Mutating an antibody Fv against an FMN reductase

A histidine on a strand of the FMN reductase from Aliidongia dinghuensis was the most distinctive residue of this site, with both chains of the starting antibody Fv gathered around it. Its ring can pack against hydrocarbon or form hydrogen bonds. Nearby lay a nonpolar patch of leucine and proline, some accessible backbone and several arginines.

Target sequence: MGLVPAAVTIITARHGALRNGLTATAVTSVSAEPPQLLICVNRQASAEPLIDGAGRFAVNILTPAHEDAARRFAQSKLSAEERFAGGWIDLPSGVPALADALAVFDCRVVQQSRLGTHSLFIGEVLEIATGAGEPLLYHAGRYRTLA

Starting Fv: VH: EVQLQESGPSLVKPSQTLSLTCSVTGDDVKYGIWSWIRKFPGNKLEYMGYIIGEEQTVYHPSLKSRISITRDTSKNQYYLQLNSVTTEDTATYYCARLPYIYWGQGTSVTVSS VL: DIVLTQSPATLSVTPGDSVSLSCRASQSIGDELHWYQQKSHESPRLLIKYASELLSGIPSRFSGSGSGTDFTLSINSVETEDFGMYFCQQTKGDYFTFGGGTKLEIK

Folding the sequences together gives this model.
Amino acid sequence: MGLVPAAVTIITARHGALRNGLTATAVTSVSAEPPQLLICVNRQASAEPLIDGAGRFAVNILTPAHEDAARRFAQSKLSAEERFAGGWIDLPSGVPALADALAVFDCRVVQQSRLGTHSLFIGEVLEIATGAGEPLLYHAGRYRTLA
Amino acid sequence: EVQLQESGPSLVKPSQTLSLTCSVTGDDVKYGIWSWIRKFPGNKLEYMGYIIGEEQTVYHPSLKSRISITRDTSKNQYYLQLNSVTTEDTATYYCARLPYIYWGQGTSVTVSS
Amino acid sequence: DIVLTQSPATLSVTPGDSVSLSCRASQSIGDELHWYQQKSHESPRLLIKYASELLSGIPSRFSGSGSGTDFTLSINSVETEDFGMYFCQQTKGDYFTFGGGTKLEIK
């Protein structure tokens, strides 16, 4: 679905001493009351077992200033330490959050399903933090900005 | 259904290495978080550590110098090695898959001369 | 390490009684406290996750409450199959720990 423009996010999680994340555009609002969203995560992604095990994740909405972070979290060969280079803080839960993100949704998993190569997680949004700027977009294989 | 089964020796001499195998059916050991937990005489549980993803491991600090958790995706198994055992390592050892629903039956290991 | 202290160590009751088991953490762990049951010769079974979320298939007589440092597992009208060991576990810290357990036994 590279033809559908989408906001670029980094989904982050922590389980015990391990933290990781992945770049994602498959984030969808599911409910307003209670506030819920859905994420779709490849089971091979390093973050998937952390989300599954912890039952918690954050969705970090990116700005154009975060394009390098989006690229790092899309590269399967980078270590978690290489991915989290600068700008990250810990939420009270210990889940990493991007300090200057456009928005951060701090979520608890309330439902999950496995669909072949992917896991679907429905998260109830516990907290929202907002920042300044405009969204980083992904369309037709390219990172883009609002003109 | 996911099933886990521990196997290995029931008796190990002090100073030797304890080696245990967890055989997994109904899921692929390549995915998920695969743990070892032990229960001492007196019913105290200790979370020993786990393996995740491409062989990242987390070990309890008290065991870090002696423990190794590895896996073999072709056999769908993961393993515990605990070096330099003493009688204080006598316990029932469990393998478990997170999130904590799936446990093996447990295997009793005695460390004795 | 985050230390979990369970009390009482042993609780003797008659079937039909209602009971509460305590777990206290050495520092705040939010709601990241989970309860397990272990009967003789069985593996532990997860009853409650995140302090209060009852797992599917666990009888509704079980409930959990608490946050921060003080947590309670409640069993309304104990049945004969409920006797055994109960453990709490925390997953807030870098290294997970269990409480010392409470033995629920017939009076």

All structures and binding effects described here came from computer prediction, and none was measured at the bench. Binder residues are labelled heavy or light and numbered sequentially along each chain.

The first mutant carried light Asp31Asn in CDR-L1, where the aspartate formed a salt bridge with target Arg108. It was predicted to diminish binding sharply, and the starting design remained the current lead. The mutant could not be placed reliably on the target. Asparagine has nearly the shape of aspartate but no charge, so the lost attraction to arginine was the likely cause.

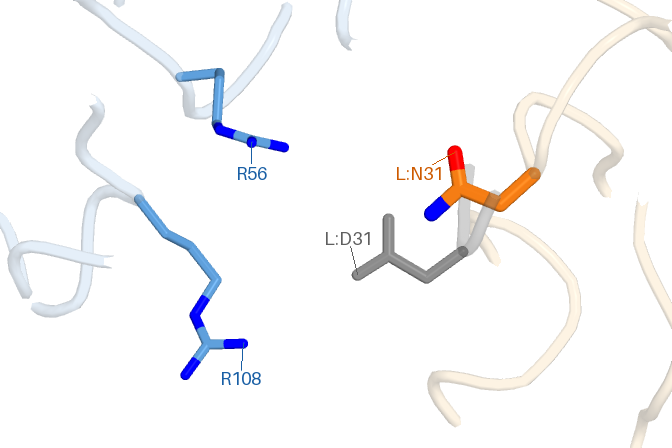
Light Asp31Asn near target Arg56 and Arg108, with the old side chain in gray, the new one in orange and target residues in blue. Here and below, any dashes link polar atoms that lie close in one sampled model; a bond that most other predictions lack is treated as absent in the text.

Light Lys92Phe, in CDR-L3, replaced a lysine that hydrogen bonded to the backbone of target Pro92. This was predicted to boost binding, and the mutant became the current lead. Phe92 made a backbone hydrogen bond to target Arg14, while heavy Gln56 gained packing against target Leu18. Removing a positive charge near the target's arginines may have helped, as may the fit of the ring beside the target loop.

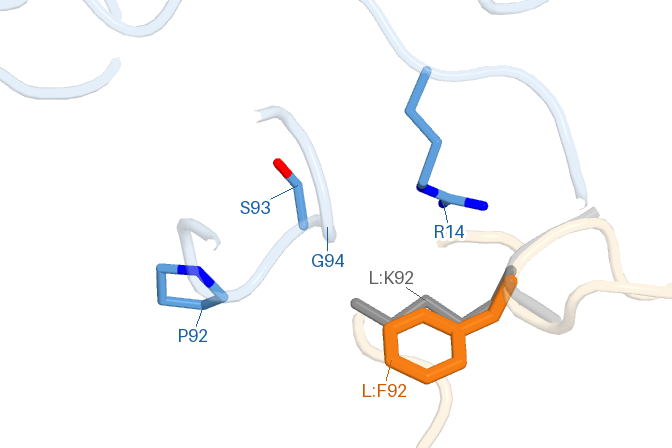
Light Lys92Phe with target Arg14, Pro92, Ser93 and Gly94.

Heavy Tyr31Val in CDR-H1 came together with heavy Leu98Gly in CDR-H3. The tyrosine had rested against target Arg43, and the leucine against target His15, the central histidine. The pair was predicted to diminish binding greatly and was dropped. No dependable complex emerged. Both mutations removed packing surface, and glycine may also have loosened its loop, but their effects could not be separated.

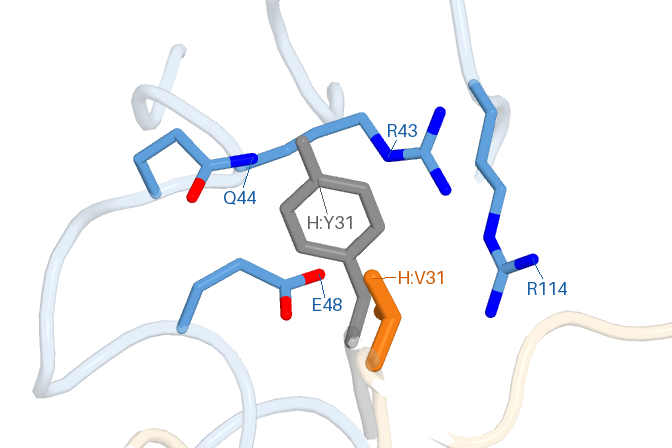
Heavy Tyr31Val with target Arg43, Gln44, Glu48 and Arg114.

Light Gly30Ser added a small polar side chain at a CDR-L1 position with no consistent target contact. Predicted binding was essentially unchanged, so the glycine stayed. The serine grazed target Pro92, and neighbouring light Asp31 gained a salt bridge with target Arg56, but these contacts apparently added little.

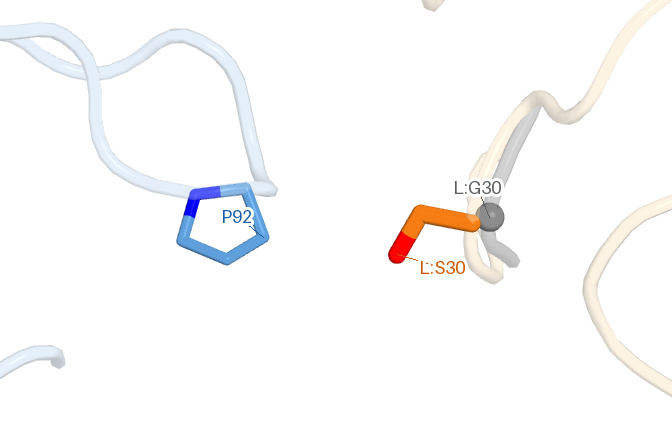
Light Gly30Ser beside target Pro92.

The next mutant combined heavy Tyr50Pro with light Asp31Arg. The CDR-H2 tyrosine had hydrogen bonded to the backbone of target His15 and packed against target His15 and Leu18, while the aspartate only brushed target Arg56 and Arg108 in the current lead. Together the mutations were predicted to diminish binding severely, and neither was kept. There was no trustworthy bound arrangement to inspect. Proline removed the aromatic ring and hydroxyl, and arginine put positive charge near target arginines, so either could have been responsible.

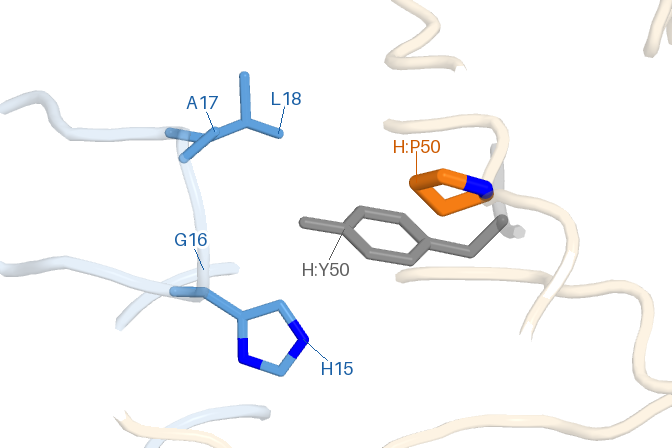
Heavy Tyr50Pro with target His15, Gly16, Ala17 and Leu18.

Heavy Leu98Asp put a carboxylate in place of the CDR-H3 leucine that lay against target His15. The mutation was predicted to boost binding and was carried forward. Asp98 hydrogen bonded to the histidine. Elsewhere, light Tyr50 gained packing against target Arg108, and light Glu32 lost a salt bridge with target Arg14. A hydrogen bond acceptor probably suited this side of the histidine better than hydrocarbon did, whereas the glycine tried earlier had offered no side chain at all.

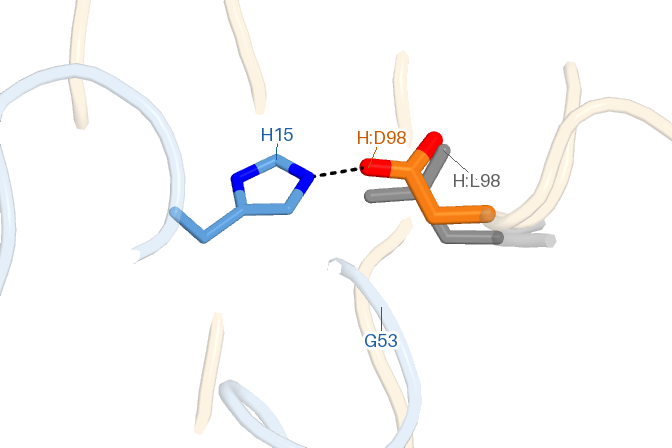
Heavy Leu98Asp with target His15 and Gly53.

In CDR-L3, light Asp94Trp changed a residue that packed against target Ala17 and shared a backbone-to-backbone hydrogen bond with it. It was predicted to diminish binding, and the aspartate was retained. Tryptophan preserved the same interactions, so the contacts did not explain the loss. Its bulk, or the removal of negative charge near an arginine-rich surface, might have mattered.

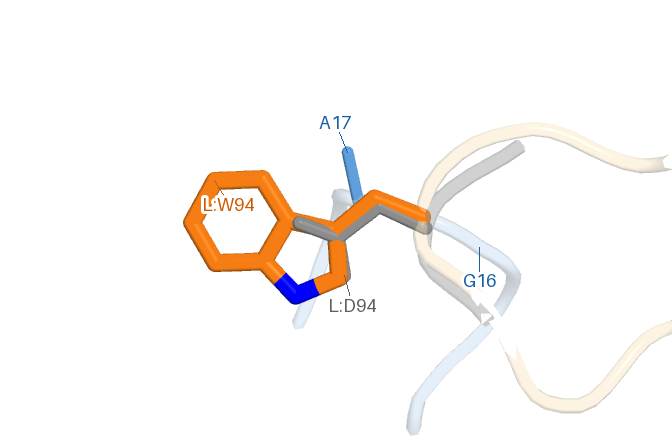
Light Asp94Trp with target Gly16 and Ala17.

Light Glu53Asp shortened a CDR-L2 acid that made only glancing contact with target Arg108 in the current lead. Predicted binding held level, and the mutation was not adopted. Asp53 did form a salt bridge with that arginine, but exchanging one acid for another presumably left the overall attraction similar.

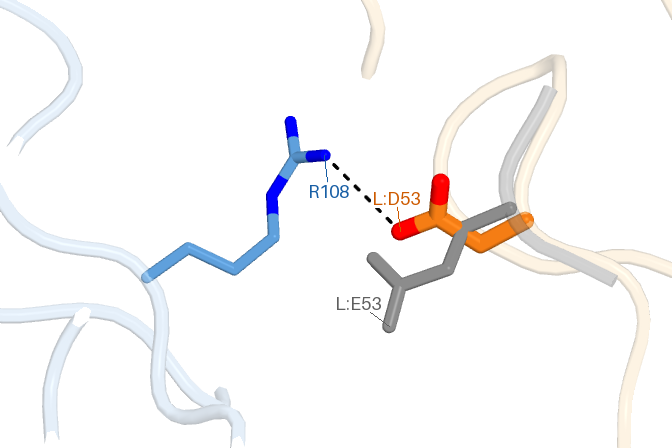
Light Glu53Asp beside target Arg108.

Heavy Gly32His in CDR-H1 was paired with heavy Tyr100Leu in CDR-H3. The glycine had skimmed target Pro49 and Asp52, and the tyrosine had lightly touched target His15. This mutant was predicted to boost binding, and both mutations entered the current lead. His32 hydrogen bonded to target Asp52, while Leu100 had no lasting target contact. Heavy Arg97 lost its salt bridge with target Asp52 but also its unfavorable proximity to target Arg114, and heavy Asp27 lost its salt bridge with that same arginine. The new hydrogen bond and reduced repulsion plausibly outweighed the losses, though neither mutation was tested alone.

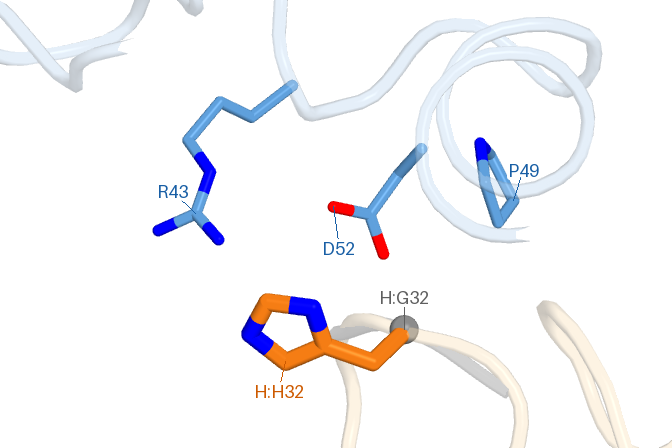
Heavy Gly32His with target Arg43, Pro49 and Asp52.

Light Ser52Asp introduced an acid at a CDR-L2 position that had not steadily engaged the target. It made no appreciable difference to predicted binding and was set aside. Asp52 on the light chain formed a salt bridge with target Arg108, and heavy His32 gained packing against target Asp52. With light Asp31 and Glu53 already nearby, the arginine may have had little use for another acid.

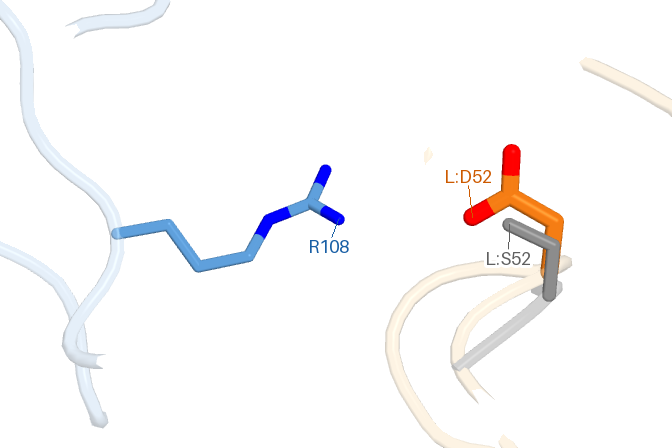
Light Ser52Asp beside target Arg108.

Light Gly30Ser was then tried on the updated current lead, where the glycine still lacked a regular target partner. Binding was predicted to stay about the same, and the current lead stood. The serine just reached target Pro92 and Ser93, probably too lightly to contribute.

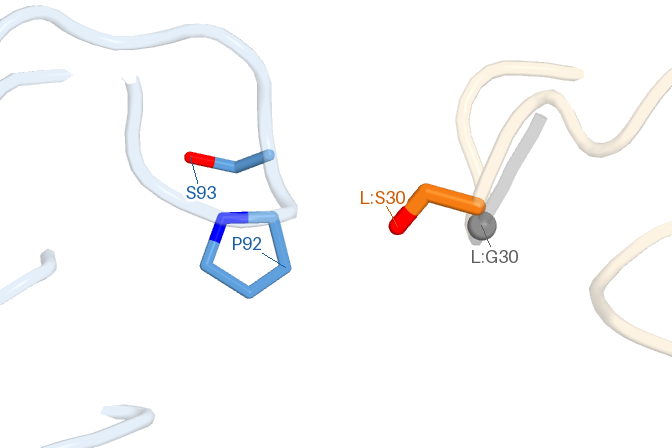
Light Gly30Ser with target Pro92 and Ser93.

Heavy Ile52Val trimmed a CDR-H2 side chain that sat against target Pro49 and Leu50, both in a helix. The smaller residue was predicted to boost binding and was kept. Val52 still packed against target Pro49 but no longer against Leu50, so the contacts alone did not account for the gain. Valine keeps the branched, nonpolar character of isoleucine and may have let the surrounding residues settle more comfortably.

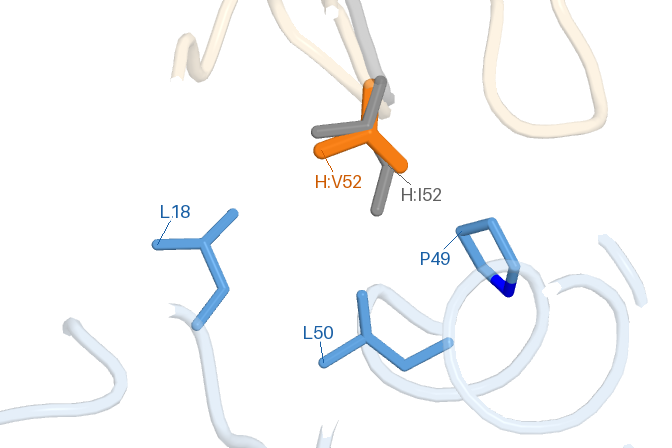
Heavy Ile52Val with target Leu18, Pro49 and Leu50.

Light Glu53Asp returned in this background, with the glutamate again at the fringe of target Arg108. The predicted effect on binding was neutral, and glutamate stayed. The aspartate formed the salt bridge as before, suggesting that either length of acid served equally well.

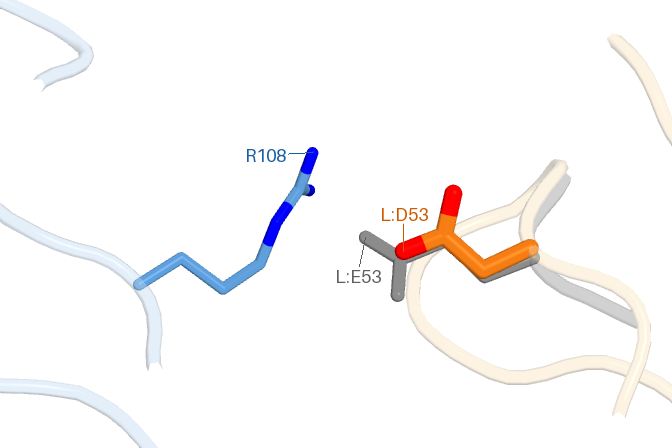
Light Glu53Asp and target Arg108.

Another mutant joined light Gly30Ser to light Tyr95His in CDR-L3. The glycine had no stable target contact, and the tyrosine made only faint contact with target Ala17. Predicted binding hardly moved, and neither mutation was retained. Neither new side chain engaged the target consistently, which suggested that both positions were peripheral.

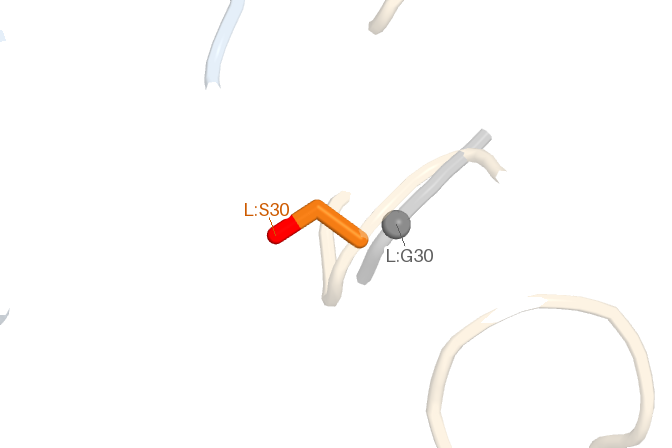
Light Gly30Ser, with no target residue near enough to be shown.

The best design overall was therefore the mutant that introduced heavy Ile52Val, which also carried heavy Gly32His, Leu98Asp and Tyr100Leu and light Lys92Phe. Together these mutations were predicted to boost binding greatly over the start, and the interface was modelled with confidence.

Final Fv: VH: EVQLQESGPSLVKPSQTLSLTCSVTGDDVKYHIWSWIRKFPGNKLEYMGYIVGEEQTVYHPSLKSRISITRDTSKNQYYLQLNSVTTEDTATYYCARDPLIYWGQGTSVTVSS VL: DIVLTQSPATLSVTPGDSVSLSCRASQSIGDELHWYQQKSHESPRLLIKYASELLSGIPSRFSGSGSGTDFTLSINSVETEDFGMYFCQQTFGDYFTFGGGTKLEIK

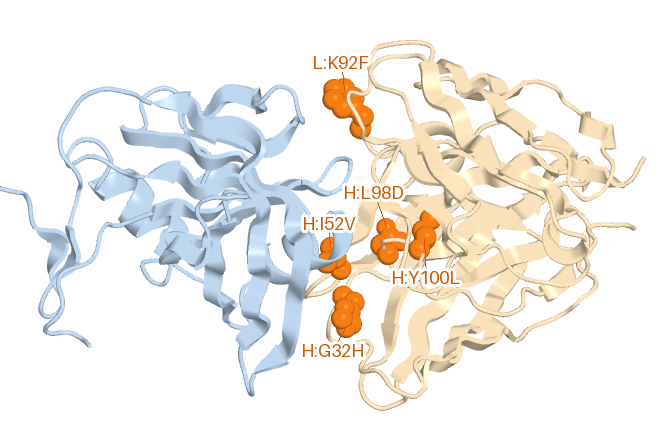
The whole final complex, with the target in pale blue, the binder in pale orange and side chains that differ from the start as orange spheres.

The predictions favored a binder that surrounded target His15 with nonpolar and aromatic side chains, at heavy Ile33, heavy Tyr50 and light Phe96, and gave it a short acidic partner at heavy Asp98. Heavy Tyr50, Gln56 and Val58 covered target Leu18, and valine was preferred to isoleucine at heavy position 52, against target Pro49. Heavy Tyr31 lay against target Arg43, and heavy His32 supplied a hydrogen bond to target Asp52, although its benefit was seen only alongside heavy Leu100.

On the light chain, the predictions favored aspartate at position 31 facing target Arg108, phenylalanine over lysine at 92, and aspartate over tryptophan at 94. Light Glu32 paired with target Arg56, and light Tyr50 bonded to the backbone of target Ala54. The changes to avoid were neutralizing light Asp31, reversing its charge together with proline at heavy 50, and shrinking heavy 31 and 98 together. Extra salt bridges to target Arg108 from CDR-L2 and small polar changes at the rim brought no predicted gain.